A binder for this site on the DUF4136 domain-containing protein from Empedobacter faced a mixed chemical problem. Strands and loops placed aromatic and aliphatic side chains, which favor burial, beside charged and polar groups, which need new partners once water is displaced. All structures and effects on binding described here were computed, with predicted complexes judged by their interfaces, and none was measured.

Target sequence: MRKIFLFGCILCFFNSCYSPKYALTDVLLNPDKKLVHLDKTFLLVKNNFPFNAVKFNEKVDNDFKSLFGSQLYLQQNFIDFDVNDFKYQLTEDELILIKEQTNKDYLLLLKTLLKPAYKNGKKDNSMNNNQVKREYHIILEAYDLQNLEKIYAKESGSILEFKHEGVSASTTSDVQLEKTFQLLFNDFKNFINK

Starting minibinder, 85 residues: MKKVKFEFNGREVEVTENVVNAFRGGSKISVMLEEGEPAENVAYALLIQVYEADGKTPEEAEDVDEEELEELAELIEEAIEEVKQ

Here is the predicted structure of the unmutated complex.
Amino acid sequence: MRKIFLFGCILCFFNSCYSPKYALTDVLLNPDKKLVHLDKTFLLVKNNFPFNAVKFNEKVDNDFKSLFGSQLYLQQNFIDFDVNDFKYQLTEDELILIKEQTNKDYLLLLKTLLKPAYKNGKKDNSMNNNQVKREYHIILEAYDLQNLEKIYAKESGSILEFKHEGVSASTTSDVQLEKTFQLLFNDFKNFINK
Amino acid sequence: MKKVKFEFNGREVEVTENVVNAFRGGSKISVMLEEGEPAENVAYALLIQVYEADGKTPEEAEDVDEEELEELAELIEEAIEEVKQ
Repeated sequence: MRKIFLFGCILCFFNSCYSPKYALTDVLLNPDKKLVHLDKTFLLVKNNFPFNAVKFNEKVDNDFKSLFGSQLYLQQNFIDFDVNDFKYQLTEDELILIKEQTNKDYLLLLKTLLKPAYKNGKKDNSMNNNQVKREYHIILEAYDLQNLEKIYAKESGSILEFKHEGVSASTTSDVQLEKTFQLLFNDFKNFINK
Repeated sequence: MKKVKFEFNGREVEVTENVVNAFRGGSKISVMLEEGEPAENVAYALLIQVYEADGKTPEEAEDVDEEELEELAELIEEAIEEVKQ
């Protein structure tokens, strides 16, 4: 019994070697910023990428709604900026325009992307590099629209690699995306509760 | 913003300055378009996601059809050039 259990644990460990690797990275290094939650309004703006799983979009909306309730407003068609560009930084003039158009206290900007992937070794003359199968990045930025400043910015990234010999991932793309977001959202909850 | 569209294997593919989208019914799969990125890498990422969305296991999806990859990459590269004009 004990030897069979130990052997089973070893097999499970090998099978999970190809799970995605997750990391959270600070983008804004100013820990003194605060978000005032009481009696404030929050505008959530999401880019619509990636949307290959209905459950991901529902989770994002539900998590933010559970946190802010009736104080949360979703962007529809009133912002005429390219907020979908993952690298784009909103300027002060753009923040002023968003404040004027929406009359909200905070902007929550959630940006997601799927990165290009490499076939094993074919484009990079190195045969020893693991090939990235899926790489998601999600940035959450929070702006104080009254003070026109960014008060939170964190990036959650996840990388799933595969080897040329066909060892497959144990995690589907929509599960990887949800876990990437959950790591980020948990950090954001800690930010607003402090 | 300029958009270039084409059909590939029963999907509408849309290329913009920043993203490549593939649509089927109500679902969308998108890959970031970075300056200087080879179109084959964009096509490869898109195909794997499409295969998984079509029900392939992760292992099955990573074995992309080479001819399909080359054709999609050529269409994406042409669309990227057209978007820049």

Trial 1 applied p.Glu34Trp + p.Glu40Asp + p.Tyr44Leu to the starting binder. Glu34 and Glu40 had formed salt bridges with target Lys115 and Lys123, respectively, while Tyr44 lay against target Ala117, Tyr118 and Lys119. The combination was expected to reduce affinity greatly, and no reliable binding geometry emerged. Disturbed charge pairs or the missing aromatic ring could have been responsible.

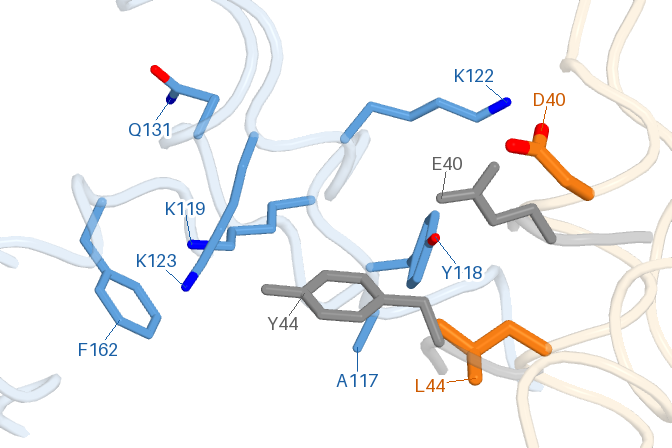
Binder p.Tyr44Leu and p.Glu40Asp near target Tyr118, Lys119 and Lys123, with old side chains gray, new ones orange and target residues blue. Throughout, dashed lines are the polar contacts of just the one model drawn; the text counts only contacts that most of the models share.

Trial 2, p.Glu34Arg + p.Glu40Trp + p.Asn41Phe, replaced the same two glutamates along with Asn41, which touched target Tyr118 and shared a backbone hydrogen bond with target Ala117. Predicted affinity fell far below that of the start, and the binder could not be placed with confidence. An arginine facing a lysine and two bulky rings were all plausible liabilities.

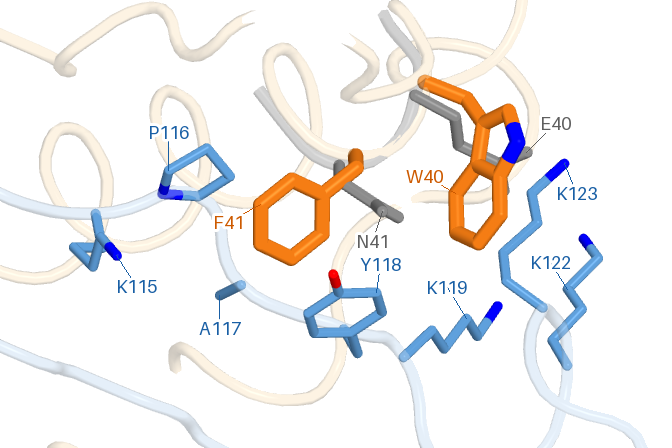
Binder p.Asn41Phe and p.Glu40Trp, overlaid on the earlier pose, near target Ala117, Tyr118 and Lys123.

In trial 3, p.Glu52Gln altered a helix residue that paired with target Arg134 and hydrogen-bonded to the backbone of target Ser173. This was expected to reduce affinity, and the resulting pose was uncertain. Because glutamine keeps roughly the shape of glutamate without its charge, the salt bridge probably mattered.

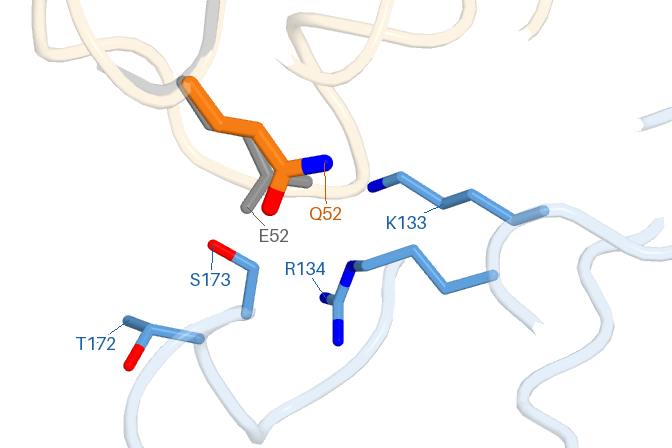
Binder p.Glu52Gln, overlaid on the earlier pose, beside target Arg134 and Ser173.

Trial 4 made p.Gln49Leu in the same helix, where Gln49 rested on target Leu114 and hydrogen-bonded to target Tyr136. A large reduction in affinity was predicted, with no dependable pose. Leucine could offer nonpolar contact but no side-chain hydrogen bond, suggesting that this spot needed a polar partner.

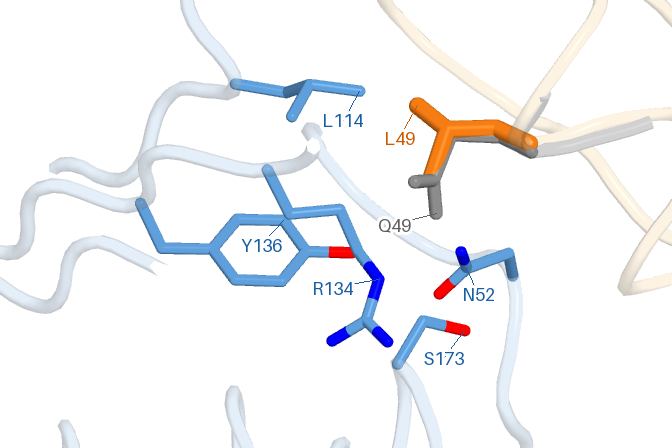
Binder p.Gln49Leu, overlaid on the earlier pose, near target Asn52, Leu114 and Tyr136.

Trial 5 combined p.Met32Pro + p.Ala45Gln + p.Ile80Phe. The strand residue Met32 touched target Leu113 and made a backbone hydrogen bond with target Leu114, Ala45 sat against target Pro116 and Ala117, and Ile80 had no consistent target partner. The set was expected to reduce affinity sharply, and the complex was poorly defined. Proline lacks an amide hydrogen and may have disrupted strand pairing, although either larger side chain could also have interfered.

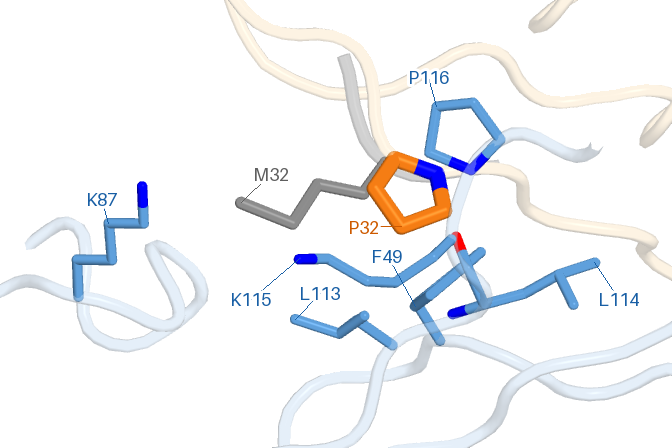
Binder p.Met32Pro, overlaid on the earlier pose, beside target Leu113 and Leu114.

Trial 6, p.Glu40Thr + p.Asn41Leu + p.Glu52Gln, changed the binder's partners for target Lys123, Ala117, Tyr118, Arg134 and Ser173. Expected affinity dropped steeply, again without a trustworthy pose, so the start remained the best design so far. The loss exceeded that from p.Glu52Gln alone, implying a further cost from one or both of its companions.

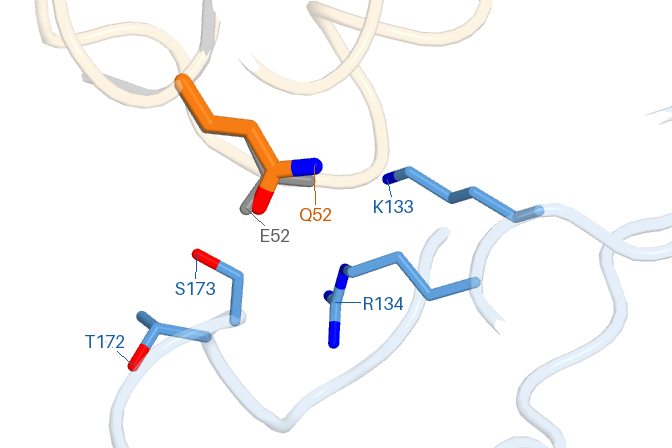
Binder p.Glu52Gln, overlaid on the earlier pose, among target Lys133, Arg134, Thr172 and Ser173.

Trial 7 introduced p.Ser27Gly at a strand position with no persistent target contact. It was expected to enhance affinity and was carried forward. Gly27 only grazed target Asn48 and Phe51, but binder Ile29, Ala45 and Ala53 gained contacts with target Phe49, Leu114 and Asn52, respectively, while binder Lys28 let go of target Asn48. Removing the side chain may have allowed the surrounding surface to settle more closely.

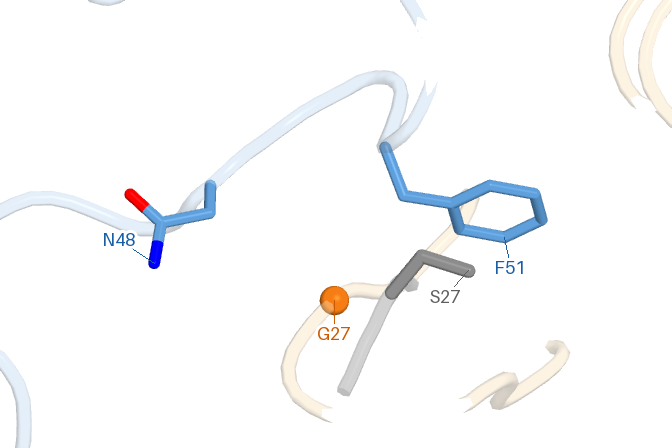
Binder p.Ser27Gly near target Asn48 and Phe51, with the old binder overlaid on the new pose.

Trial 8 added p.Asn18Gln + p.Val31Phe + p.Glu66Gln. Asn18 had hydrogen-bonded to target Asp85 and touched target Lys87, Val31 nestled against target Leu114 and Pro116, and Glu66 paired with target Lys119 and Lys122. Relative to the Gly27 design, these substitutions were expected to reduce affinity greatly. No pose was reliable enough to interpret, leaving crowding by phenylalanine and lost charge pairing as possibilities.

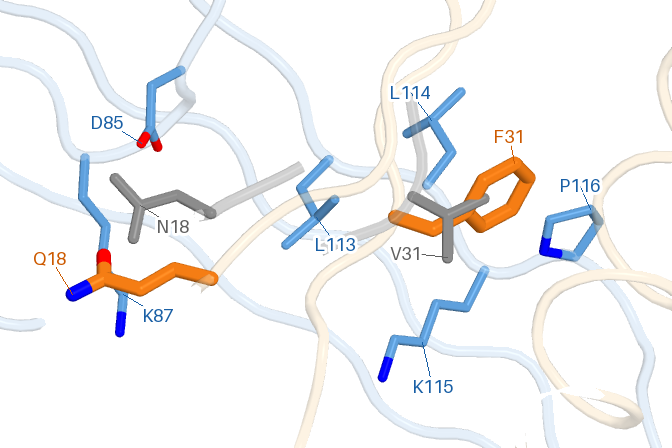
Binder p.Val31Phe and p.Asn18Gln with target Asp85, Lys87, Leu114 and Pro116.

Trial 9 was p.Gly27Lys + p.Met32Leu + p.Ala45Gln. Gly27 lay near target Asn48 and Phe51; Met32 touched target Phe86, Leu113 and Lys115 besides making its backbone bond; and Ala45 met target Leu114, Pro116 and Ala117. The prediction was for much lower affinity, with the binder's placement unresolved. Long side chains may not have fitted where glycine and alanine had been, though neither change was tested alone.

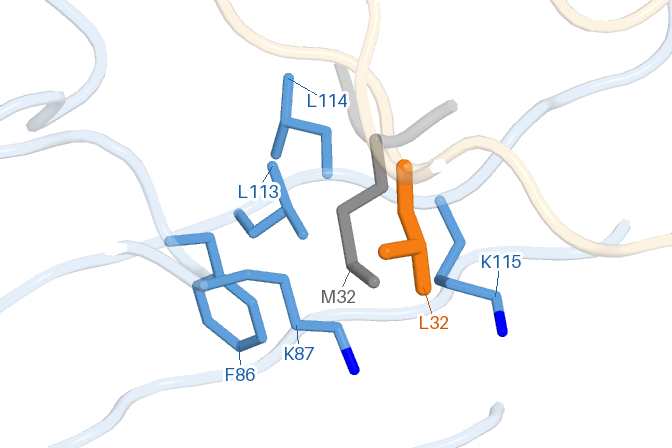
Binder p.Met32Leu near target Phe86, Leu113 and Lys115.

Trial 10 brought together p.Ala22Ile + p.Met32Leu + p.Glu62Ile. Ala22 brushed target Phe51, Met32 held the contacts just described, and Glu62 formed a salt bridge with target Lys133. The trio was expected to enhance affinity greatly, and the variant became the best design so far. Ile22 still only brushed Phe51, and Leu32 kept the backbone bond and the contacts with target Leu113 and Lys115. Ile62 now lay against target Val132, Phe162 and His164. Covering that largely nonpolar patch was a plausible source of the gain, but no substitution could be credited individually. Leu32 was evidently tolerated, which pointed to the other substitutions as the trouble in trial 9.

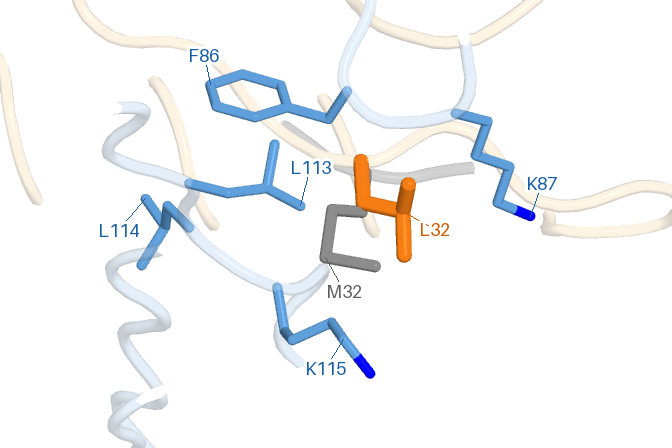
Binder p.Met32Leu alongside target Leu113, Leu114 and Lys115.

In trial 11, p.Glu37Val replaced a loop residue that touched target Pro116 and hydrogen-bonded to target Tyr118. Affinity was expected to stay about the same, and Glu37 was retained. Valine preserved the proline contact without the hydrogen bond, while binder Glu34 regained a salt bridge to target Lys115 that had lapsed in trial 10. The hydrogen bond was apparently either minor or compensated.

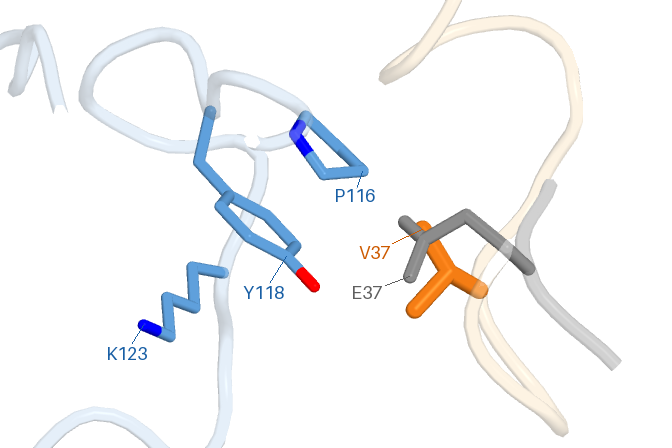
Binder p.Glu37Val near target Pro116 and Tyr118.

Trial 12 tested p.Pro58Glu in the binder's second helix, where proline leaned on target Phe162 and Ser170. The substitution was expected to reduce affinity. Glu58 made salt bridges with target Lys133 and Arg134, but the proline's contacts disappeared, as did the bond from binder Glu52 to the backbone of target Ser173. The new charge pairs seemingly failed to repay the disturbed fit.

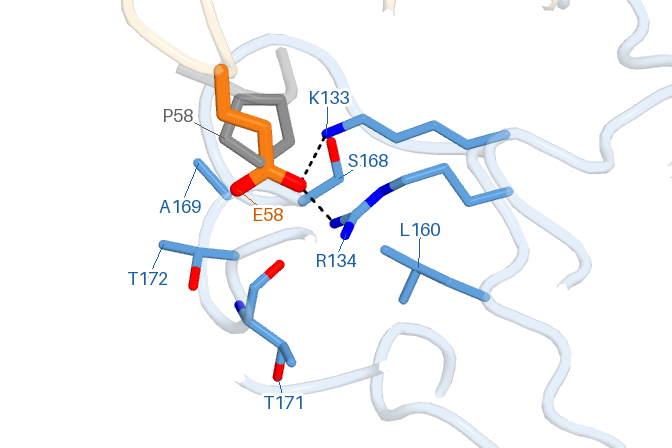
Binder p.Pro58Glu near target Lys133 and Arg134.

Trial 13 used p.Asn41Tyr + p.Pro58Glu + p.Ile62Phe. Asn41 adjoined target Ala117 and Tyr118, while Pro58 and Ile62 covered the area around target Phe162. A large loss of affinity was expected. Tyr41 kept the backbone bond, Glu58 reached target Arg134 and Ser173, and Phe62 touched target Val132 and Phe162 but not His164. Since the variant fared worse than p.Pro58Glu alone, one or both rings probably fitted poorly.

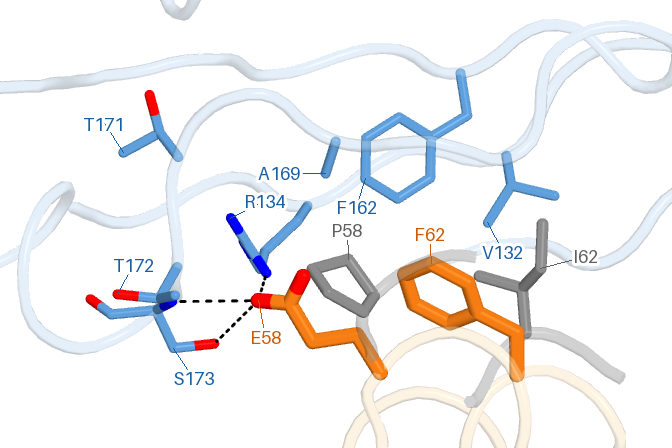
Binder p.Pro58Glu and p.Ile62Phe with target Val132, Arg134, Phe162 and Ser173.

Trial 14, p.Ala53Pro, changed a first-helix residue in contact with target Phe51 and Asn52. Modelled affinity was greatly reduced. Pro53 made no lasting target contact, and binder Tyr44, Ala45 and Gln49 each lost an interaction, consistent with proline distorting the helix that carried them.

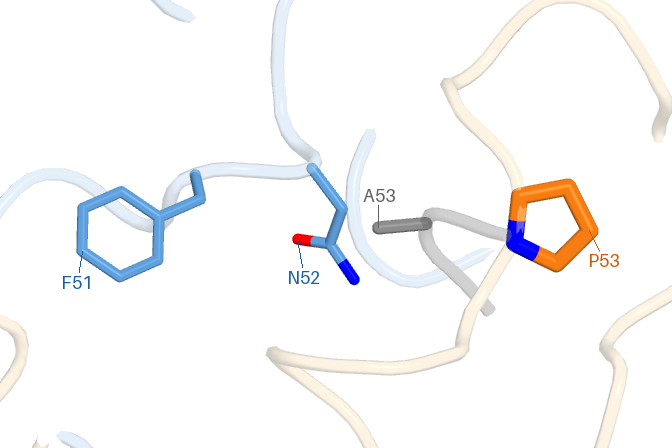
Binder p.Ala53Pro beside target Phe51 and Asn52.

Trial 15 made p.Val31Asp + p.Asn41Gly + p.Ala53Lys. On the target, Val31 had contacted Leu114 and Pro116, Asn41 had met Ala117 and Tyr118, and Ala53 had touched Phe51 and Asn52. Together the substitutions were expected to reduce affinity severely, and no convincing pose was found. Charges at packed positions or a helix loosened by glycine could have explained this.

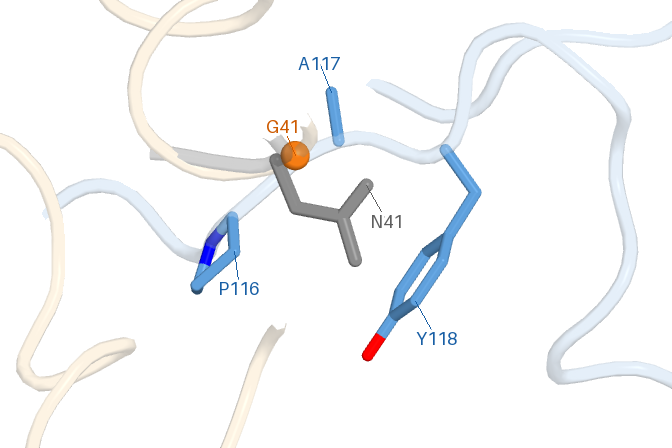
Binder p.Asn41Gly, overlaid on the earlier pose, near target Pro116, Ala117 and Tyr118.

In trial 16, p.Val19Asn replaced a strand residue resting on target Phe86. This was expected to reduce affinity greatly. Asn19 found no steady partner on the target, probably because a polar amide was a poor match for the aromatic ring; asparagine also favors strands less than valine does.

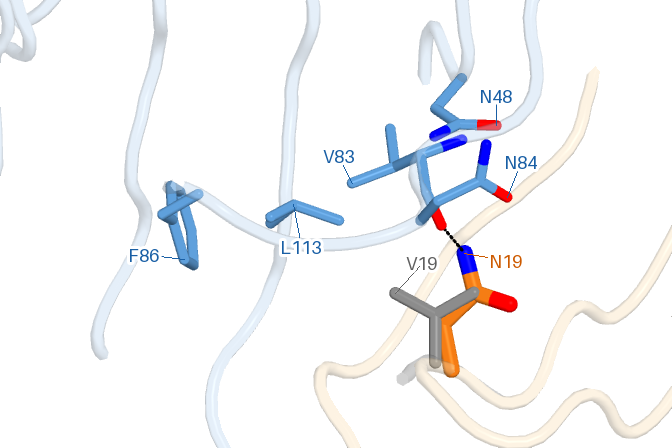
Binder p.Val19Asn near target Asn84, Phe86 and Leu113.

The best design overall came from trial 10. It carried p.Ala22Ile + p.Ser27Gly + p.Met32Leu + p.Glu62Ile, had a confidently predicted interface, and was expected to have much higher affinity than the start.

Final sequence: MKKVKFEFNGREVEVTENVVNIFRGGGKISVLLEEGEPAENVAYALLIQVYEADGKTPEEAIDVDEEELEELAELIEEAIEEVKQ

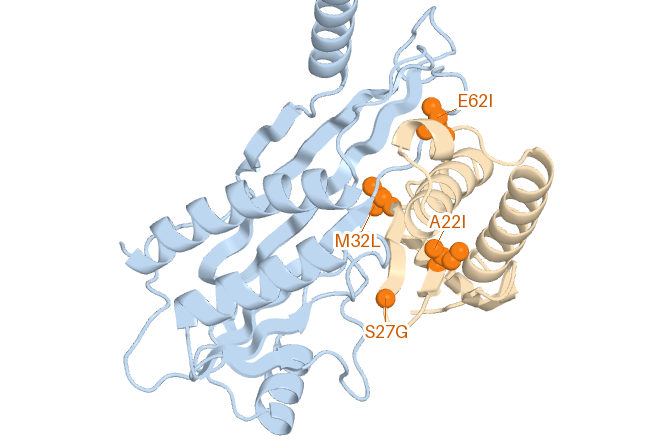
The final complex, with the target pale blue, the binder pale orange and side chains that differ from the start as orange spheres.

Overall, the predictions favored a binder strand paired with the backbone of target Leu114, with aliphatic Val31 and Leu32 alongside. They also favored modest nonpolar side chains against the target's aromatic rings: binder Val19 on Phe86, Ala53 on Phe51, and Pro58 and Ile62 on Phe162. The preferred polar anchors were an amide at binder position 49, reaching target Asn52, Tyr136 and Ser173, and a carboxylate at binder position 52 for target Arg134. Glycine suited binder position 27, and position 37 accepted glutamate or valine. Support for binder Val31, Leu32, Asn41, Tyr44, Ala45 and Ile62 rested only on contacts and combined substitutions. The predictions argued against removing either polar anchor, putting proline at position 53, or trading nonpolar contacts for polar or charged groups, and, less certainly, against adding bulk where small residues already met the target.